# A minibinder along the edge of a thioesterase domain-containing protein

A leucine just beyond the end of a target strand formed the hub of this site. The starting design, an 89-residue minibinder, hydrogen-bonded to its backbone and gathered four side chains around it. The target was a thioesterase domain-containing protein from Gammaproteobacteria.

Target sequence: MNKLLSTDPIDAVSGTGPEVEAALPPVAFGDSPYARFLGIEQEAVDGALLYRMTFREQHIGNPLIKTFHGGIIASFAEVVAARHLQATGVLDDPSACTSMTFDYLRPAFAGSLRAEPEVVRAGRRFVVVEVNVFLEKSLVSRGRFIYRRPSIGN

Starting binder sequence: HSGMKEYLLTRAKVRRDYEKDTVTIVLTAKSEDGEVEIPPFTISKSEADSSLLELYKILQKAFEENGFKLSNKSIDSVYNLKKLIKKLD

Co-folded model of the target and the binder:
């Protein structure tokens, strides 16, 4: 019987490619302490990113009727806008938010808020993101955020 | 229930091929049914450097082709996979 003439796969012969192995612990929002403090979660569903924030005691605005503090809702939307740009590759460094507006449309009672970001403009100098915030099917708030691109070259 | 158990990423092994400009990835993941290892798959370096969402989609396809469902929450593990790949730049 001839020696085994089938060679190893071509890549096995060189043996020069480096290899690493590690655990992949979950790191929501790139290990953002602020997103973690707020309790923001993300999921990849049907090719899109979904964002949620479930009511916690530190979110309380009006303790009598148990609503999210307005500043917490705005913070949620801003973090989501920045994360969405980063996670989708629209803007790698969304650190230069130069303008925001935020509308409080309905009471945000305790529950689970969902944020739906949309990039409404991605120009050479600025990126504009609109974030709709829902409690169930109710639109409770809407934000608009403008980011300056720190580098136009790529 | 959803019918198919969803797997959370737990570990990866990554090999870099500078001649072909590719990355070969072996993923380990777990569910209530136990642990699985996805057979090695190879992607270009540009695909490995894509956005978090795009890389997640590539992993999701690799799971689906092997009969497993990648958890929606596994997007949280992709950040560390990208960091692992970057060590081999």

All structures and binding changes described here were computed predictions, not experimental observations.

The binder's first strand paired with the target backbone from Pro18 to that leucine, Leu24. Its second helix began against target Ala87, and its third helix ran from target Ala44 past Leu24 to Val20. Each design was made from the baseline, the best design up to that point, and compared with it. All mutations were in the binder.

## The second helix and the paired strand

Carrying Ser51Val/Tyr56Trp, the modelled complex appeared far less stable than the baseline. Binder Ser51, just before the second helix, had hydrogen-bonded to the backbone of target Ala87. Valine, lacking a hydroxyl, kept only the contact with target Thr88, while tryptophan lay against target Ala44 as tyrosine had. Backbone bonds from binder Leu53 to target Ala87 and binder Asn72 to target Ala44 also disappeared, suggesting that the pair unsettled both helices.

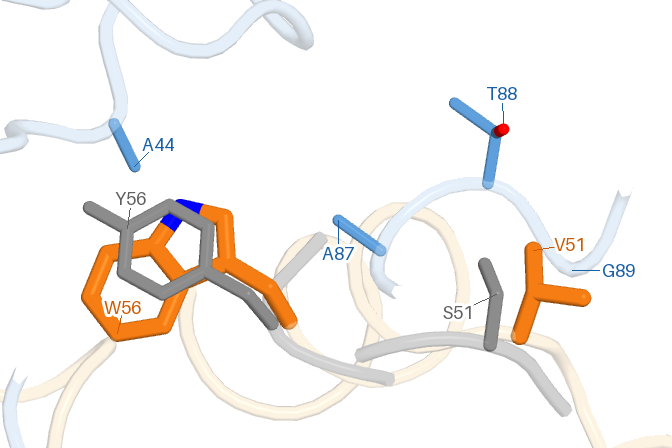
Ser51Val/Tyr56Trp, with old side chains in gray, new ones in orange, and target Ala44, Ala87 and Thr88 in blue. These views use one predicted model apiece and draw its polar contacts as dashes; the text goes by what most predictions agree on, which may be fewer bonds.

The Lys13Ser/Leu52Trp design was predicted to bind less tightly than the baseline. On the first strand, lysine had reached target Glu19 and Glu21, whereas serine reached only Glu21. Tryptophan, on the second helix, added contacts with target Phe29, Gly30 and Arg83 but gave up a backbone bond to Ala87. The wider packing apparently did not repay the pair's costs.

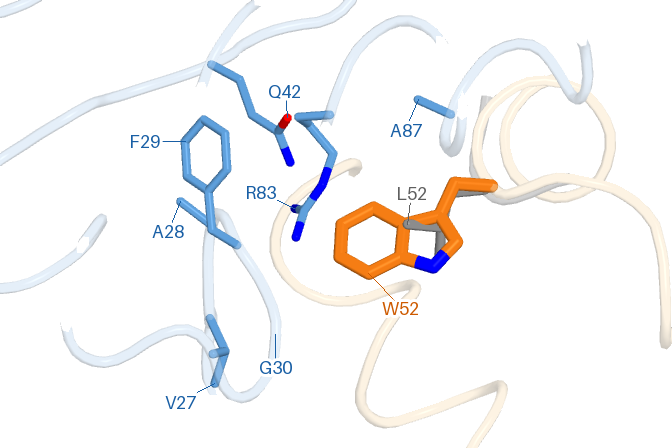
Leu52Trp beside target Phe29, Gly30, Arg83 and Ala87.

With Lys13Arg/Leu53Thr in place, the target was engaged far worse in the prediction. Arginine added a salt bridge to target Glu19. On the second helix, however, Leu53 had rested on target Leu49 and shared a backbone bond with Ala87, and threonine bonded to the backbone of target Gly47 instead. The binder shifted, and its Ser51 and Leu52 lost their bonds to target Ala87. Removing a hydrophobic anchor plausibly outweighed the new charge pair.

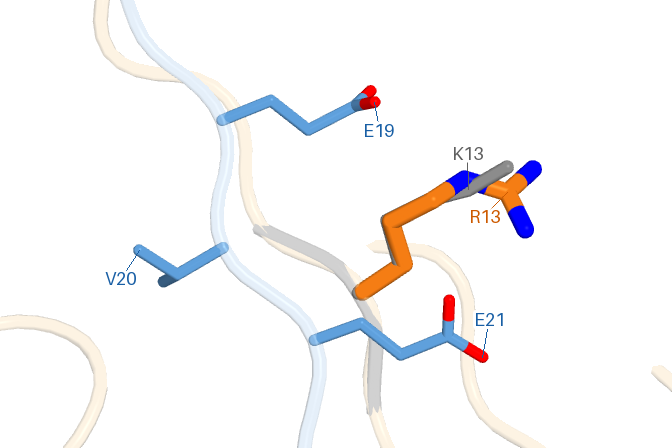
Lys13Arg near target Glu19, Val20 and Glu21, with the earlier binder overlaid on the new pose.

The Leu53Tyr/Leu84Glu design's predicted grip was far looser than before. Binder Leu53 had lain against target Leu49, and Leu84, on the third helix, had covered target Val20, Glu21 and Ala22. The variant could not be placed reliably, so its contacts were unknown. A bulky ring might have crowded the first site, and a carboxylate would be costly to bury at the second, especially beside a target glutamate.

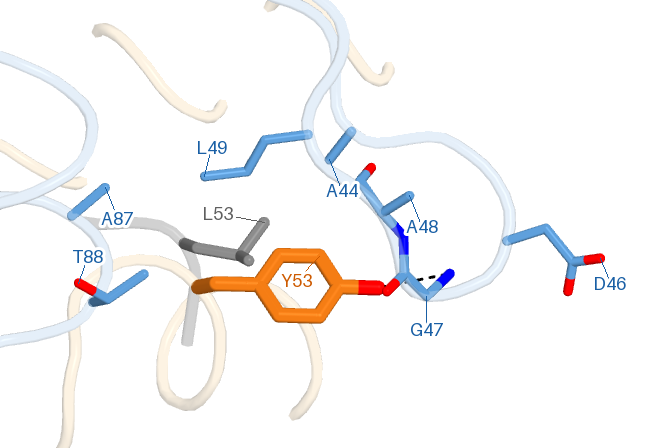
Leu53Tyr with target Gly47, Ala48, Leu49 and Ala87.

## Around target Leu24 and the adjoining strand

For Ala12Leu/Asn80Phe, the computed binding verdict was strongly unfavorable. Leucine on the first strand kept alanine's backbone bond to target Ala22 and its contact with Leu24. On the third helix, Asn80 had touched target Leu24 and bonded to the backbone of Pro25. Phenylalanine traded that bond for packing against target Pro25 and Gly30. Two enlarged side chains may have crowded the same leucine, though neither was tested alone.

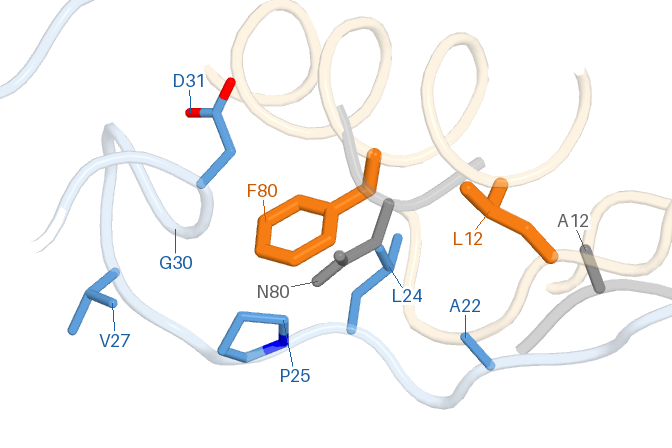
Ala12Leu/Asn80Phe around target Ala22, Leu24, Pro25 and Gly30.

Taken as a whole, Lys57Ser/Leu81Ile was expected to bind less tightly than the baseline. Serine on the second helix lost lysine's contact with target Gly47, while isoleucine on the third still met target Leu24. Binder Leu53 packed more widely, but binder Asn72 and Lys73 drew away from target Val45 and Glu43. Isoleucine branches next to the backbone and suits helices less well than leucine, which may have contributed.

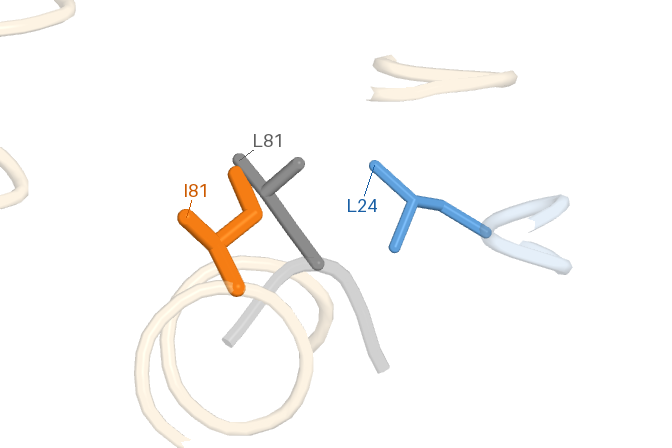
Leu81Ile next to target Leu24.

With Met4Glu/Asn80Tyr, the modelled binder engaged the target far worse than the baseline did. Binder position 4, in a loop, made no lasting target contact in either form, so suspicion fell on the tyrosine. It lay against target Leu24 and Pro25 without asparagine's hydrogen bond, and one turn away binder Asp76 lost its backbone bond to target Val27. An aromatic ring seemed an awkward fit against this loop.

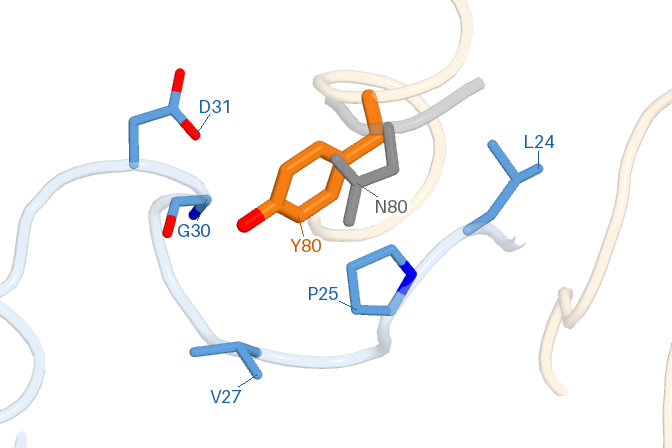
Asn80Tyr beside target Leu24, Pro25 and Val27.

The computed hold of Lys13Pro/Leu84Gln on the target was much looser than the baseline's. No dependable bound arrangement emerged to show what replaced lysine's contacts with target Glu19 and Glu21, or leucine's with target Val20 through Ala22. Proline restricts the backbone and lacks an amide hydrogen, so it could have distorted the paired strand. Glutamine would also have offered a polar group to a largely nonpolar patch.

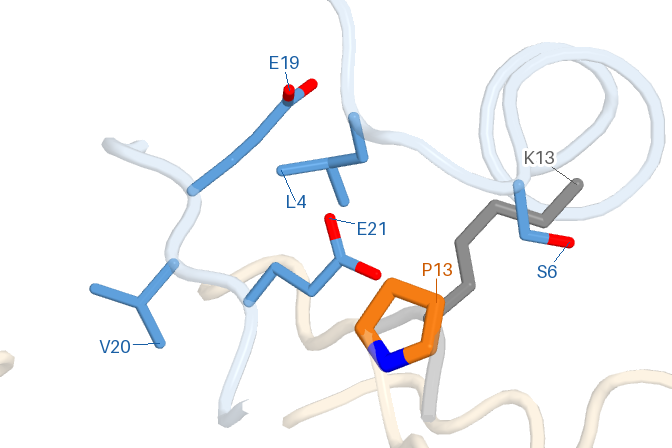
Lys13Pro opposite target Glu19, Val20 and Glu21.

The Lys13Tyr/Asn80Leu design's predicted grip was tighter than before, and it became the baseline. Tyrosine kept the contacts with target Glu19 and Glu21, hydrogen-bonded to Glu19 and reached target Ile10. Leucine gave up asparagine's hydrogen bond but packed against target Leu24 and Pro25, perhaps fitting where rigid rings had not. Binder Leu9 and Leu53 also gained packing, although binder Leu52 lost its backbone bond to target Ala87. Both mutations were carried forward, and the credit could not be divided.

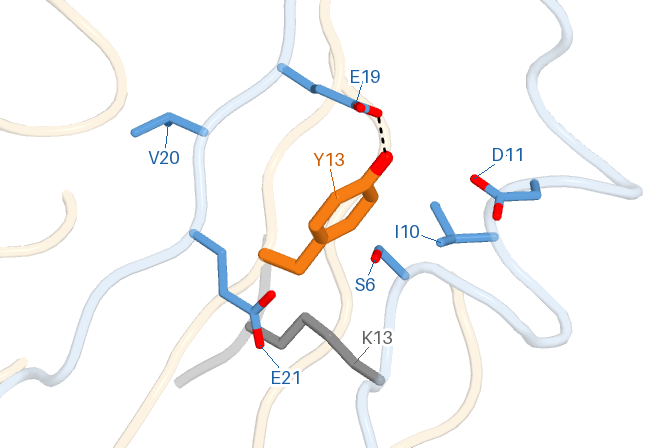
Lys13Tyr among target Ile10, Glu19 and Glu21.

## The first strand and its neighbors

For Leu9Ile/Arg11Phe, the predicted effect on binding was about neutral, and the baseline was retained. Both positions lay on the first strand. Isoleucine only grazed target Leu24, on which leucine had rested. Phenylalanine exchanged arginine's salt bridge to target Glu21 for packing along Glu21, Ala22 and Ala23. Either the gains and losses cancelled, or these side chains mattered little.

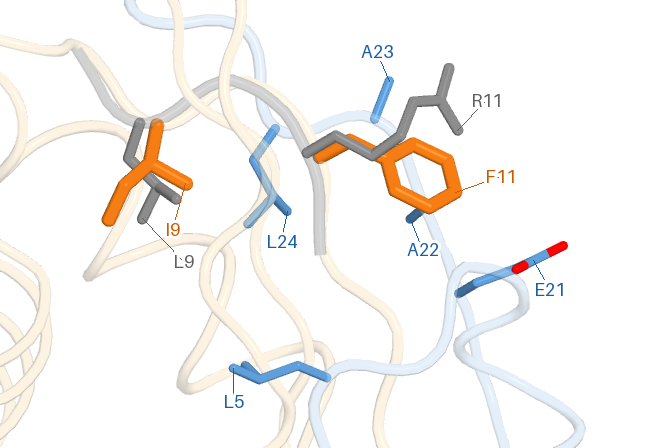
Leu9Ile/Arg11Phe along target Glu21, Ala22, Ala23 and Leu24.

Carrying Glu37Leu/Leu80Ile, the computed complex appeared far less stable than the baseline. Leucine on the third strand reached target Pro9, where glutamate had made no persistent contact, and isoleucine still met target Leu24 and Pro25. The contacts did not explain the drop. Isoleucine's different shape and weaker preference for helices offered one possible cause.

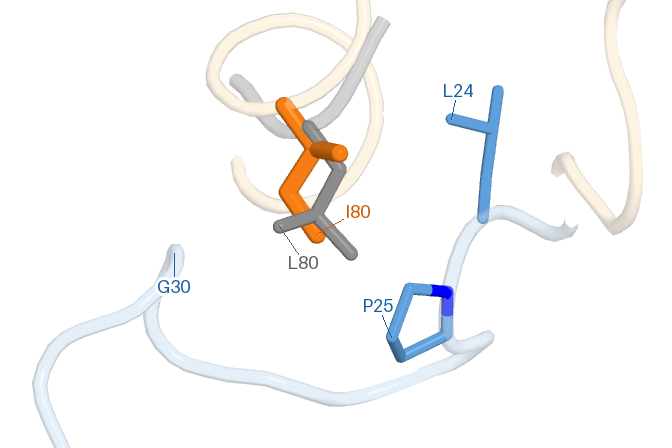
Leu80Ile with target Leu24, Pro25 and Gly30.

The Arg15His/Ser51His design was predicted to bind less tightly than the baseline. On the baseline's first strand, Arg15 formed salt bridges with target Asp11 and Glu19 and bonded to the backbone of Gly15. Histidine, shorter and mostly uncharged, merely touched Glu19. The histidine at binder loop position 51 preserved serine's bond to target Ala87 and widened its packing, so the lost arginine seemed the likelier cause.

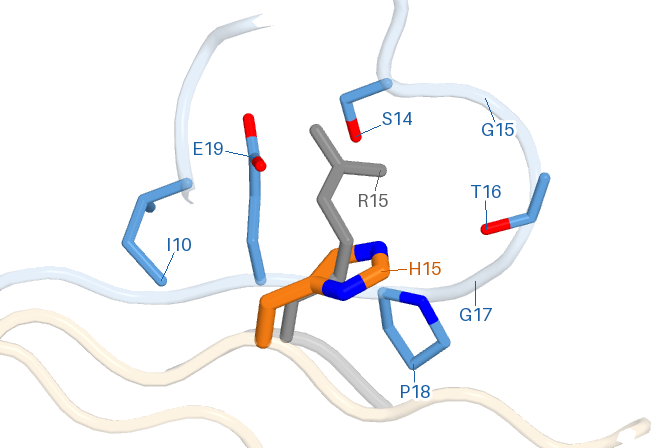
Arg15His near target Gly15, Pro18 and Glu19.

## Along the third helix

With Asn72Arg/Leu84Tyr in place, the target was engaged better in the model, and both mutations passed into a new baseline. At the start of the helix, arginine kept the backbone bond to target Ala44 and added a salt bridge to Glu43. Farther along, tyrosine covered target Val20 and Ala22 as leucine had and extended to Leu24. Either mutation could have supplied the gain. Binder Ser51 lost its hydrogen bond to target Ala87, which suggested that this bond was dispensable.

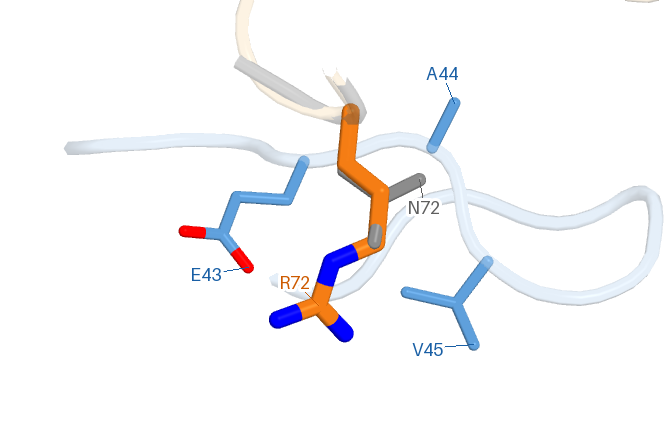
Asn72Arg beside target Glu43, Ala44 and Val45.

The Leu80Ala/Leu88Phe design's expected grip was far looser than before. Binder Leu80 had covered target Leu24 and Pro25, and Leu88, at the end of the helix, had lain along target Pro18, Glu19 and Val20. The variant's placement was too uncertain to yield contacts. Alanine may have left a gap, or phenylalanine may have been too bulky for the strand's surface.

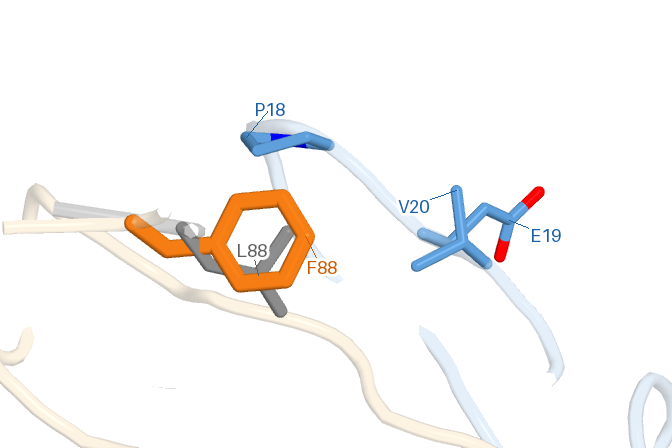
Leu88Phe with target Pro18, Glu19 and Val20.

For Ile75Phe/Lys83Ile, the modelled binding verdict was strongly unfavorable. Binder Ile75 had nestled among target Gln42, Glu43, Ala44 and Leu49, and binder Lys83 had formed a salt bridge with target Asp31. Again no trustworthy complex emerged. Isoleucine could not preserve that charge pair, and a ring at position 75 might have overfilled its niche.

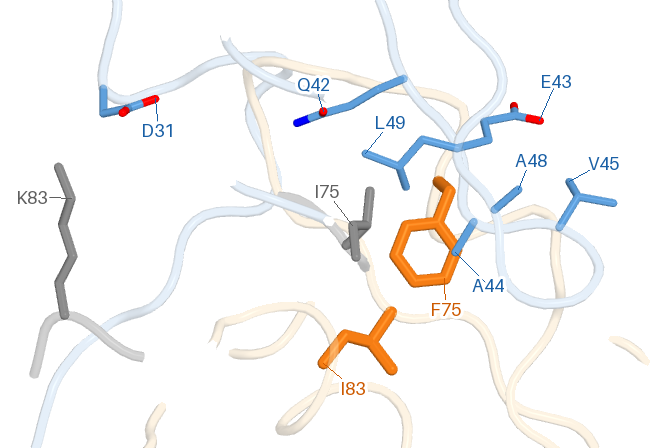
Ile75Phe/Lys83Ile superposed on the baseline's pose, with target Asp31, Gln42, Glu43, Ala44 and Leu49.

Carrying Tyr13Phe/Leu80Tyr, the predicted complex appeared less stable than the baseline. On the first strand, phenylalanine retained the packing against target Ile10, Val13, Glu19 and Glu21 but had no hydroxyl to bond to Glu19. On the helix, tyrosine touched target Pro25 and no longer met Leu24. Either loss could have accounted for the decline.

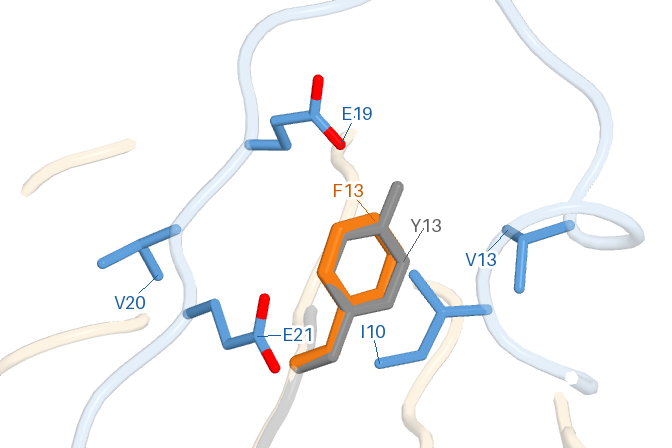
Tyr13Phe among target Ile10, Val13, Glu19 and Glu21.

## The interface as a whole

The best design overall carried Lys13Tyr/Asn72Arg/Asn80Leu/Leu84Tyr. It was predicted to bind better than the starting design, and its interface was modelled with confidence.

Final binder sequence: HSGMKEYLLTRAYVRRDYEKDTVTIVLTAKSEDGEVEIPPFTISKSEADSSLLELYKILQKAFEENGFKLSRKSIDSVYLLKKYIKKLD

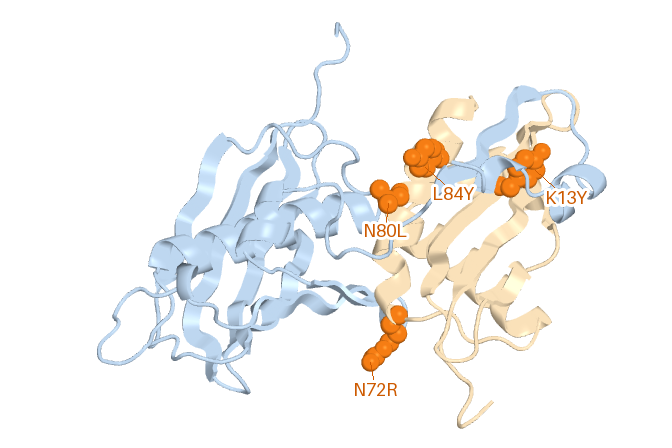
The final complex, with the target in pale blue, the binder in pale orange and the side chains that differed from the start as orange spheres.

The predictions favored a binder whose first strand paired with the target backbone from Gly17 to Leu24, through binder positions 10, 12, 14 and 16. Between these, binder Tyr13 supplied a ring and a hydroxyl, and Arg15 a long, positively charged side chain, both directed at target Glu19. On the third helix, the favored design set Arg72 against target Glu43 and Lys83 against target Asp31.

The preferred packing was specific in shape. It placed binder Leu80 and Leu81 on target Leu24, binder Leu53 and Ile75 on target Leu49, and binder Tyr84 and Leu88 on target Val20. Position 84 appeared to need a broad nonpolar surface, which leucine or tyrosine could provide.

Because mutations always came in pairs, the cautions remained inferences. The predictions disfavored designs with aromatic residues, isoleucine or alanine at binder position 80, glutamate or glutamine at 84, threonine or tyrosine at 53, phenylalanine at 75 or 88, histidine at 15, or proline in the paired strand.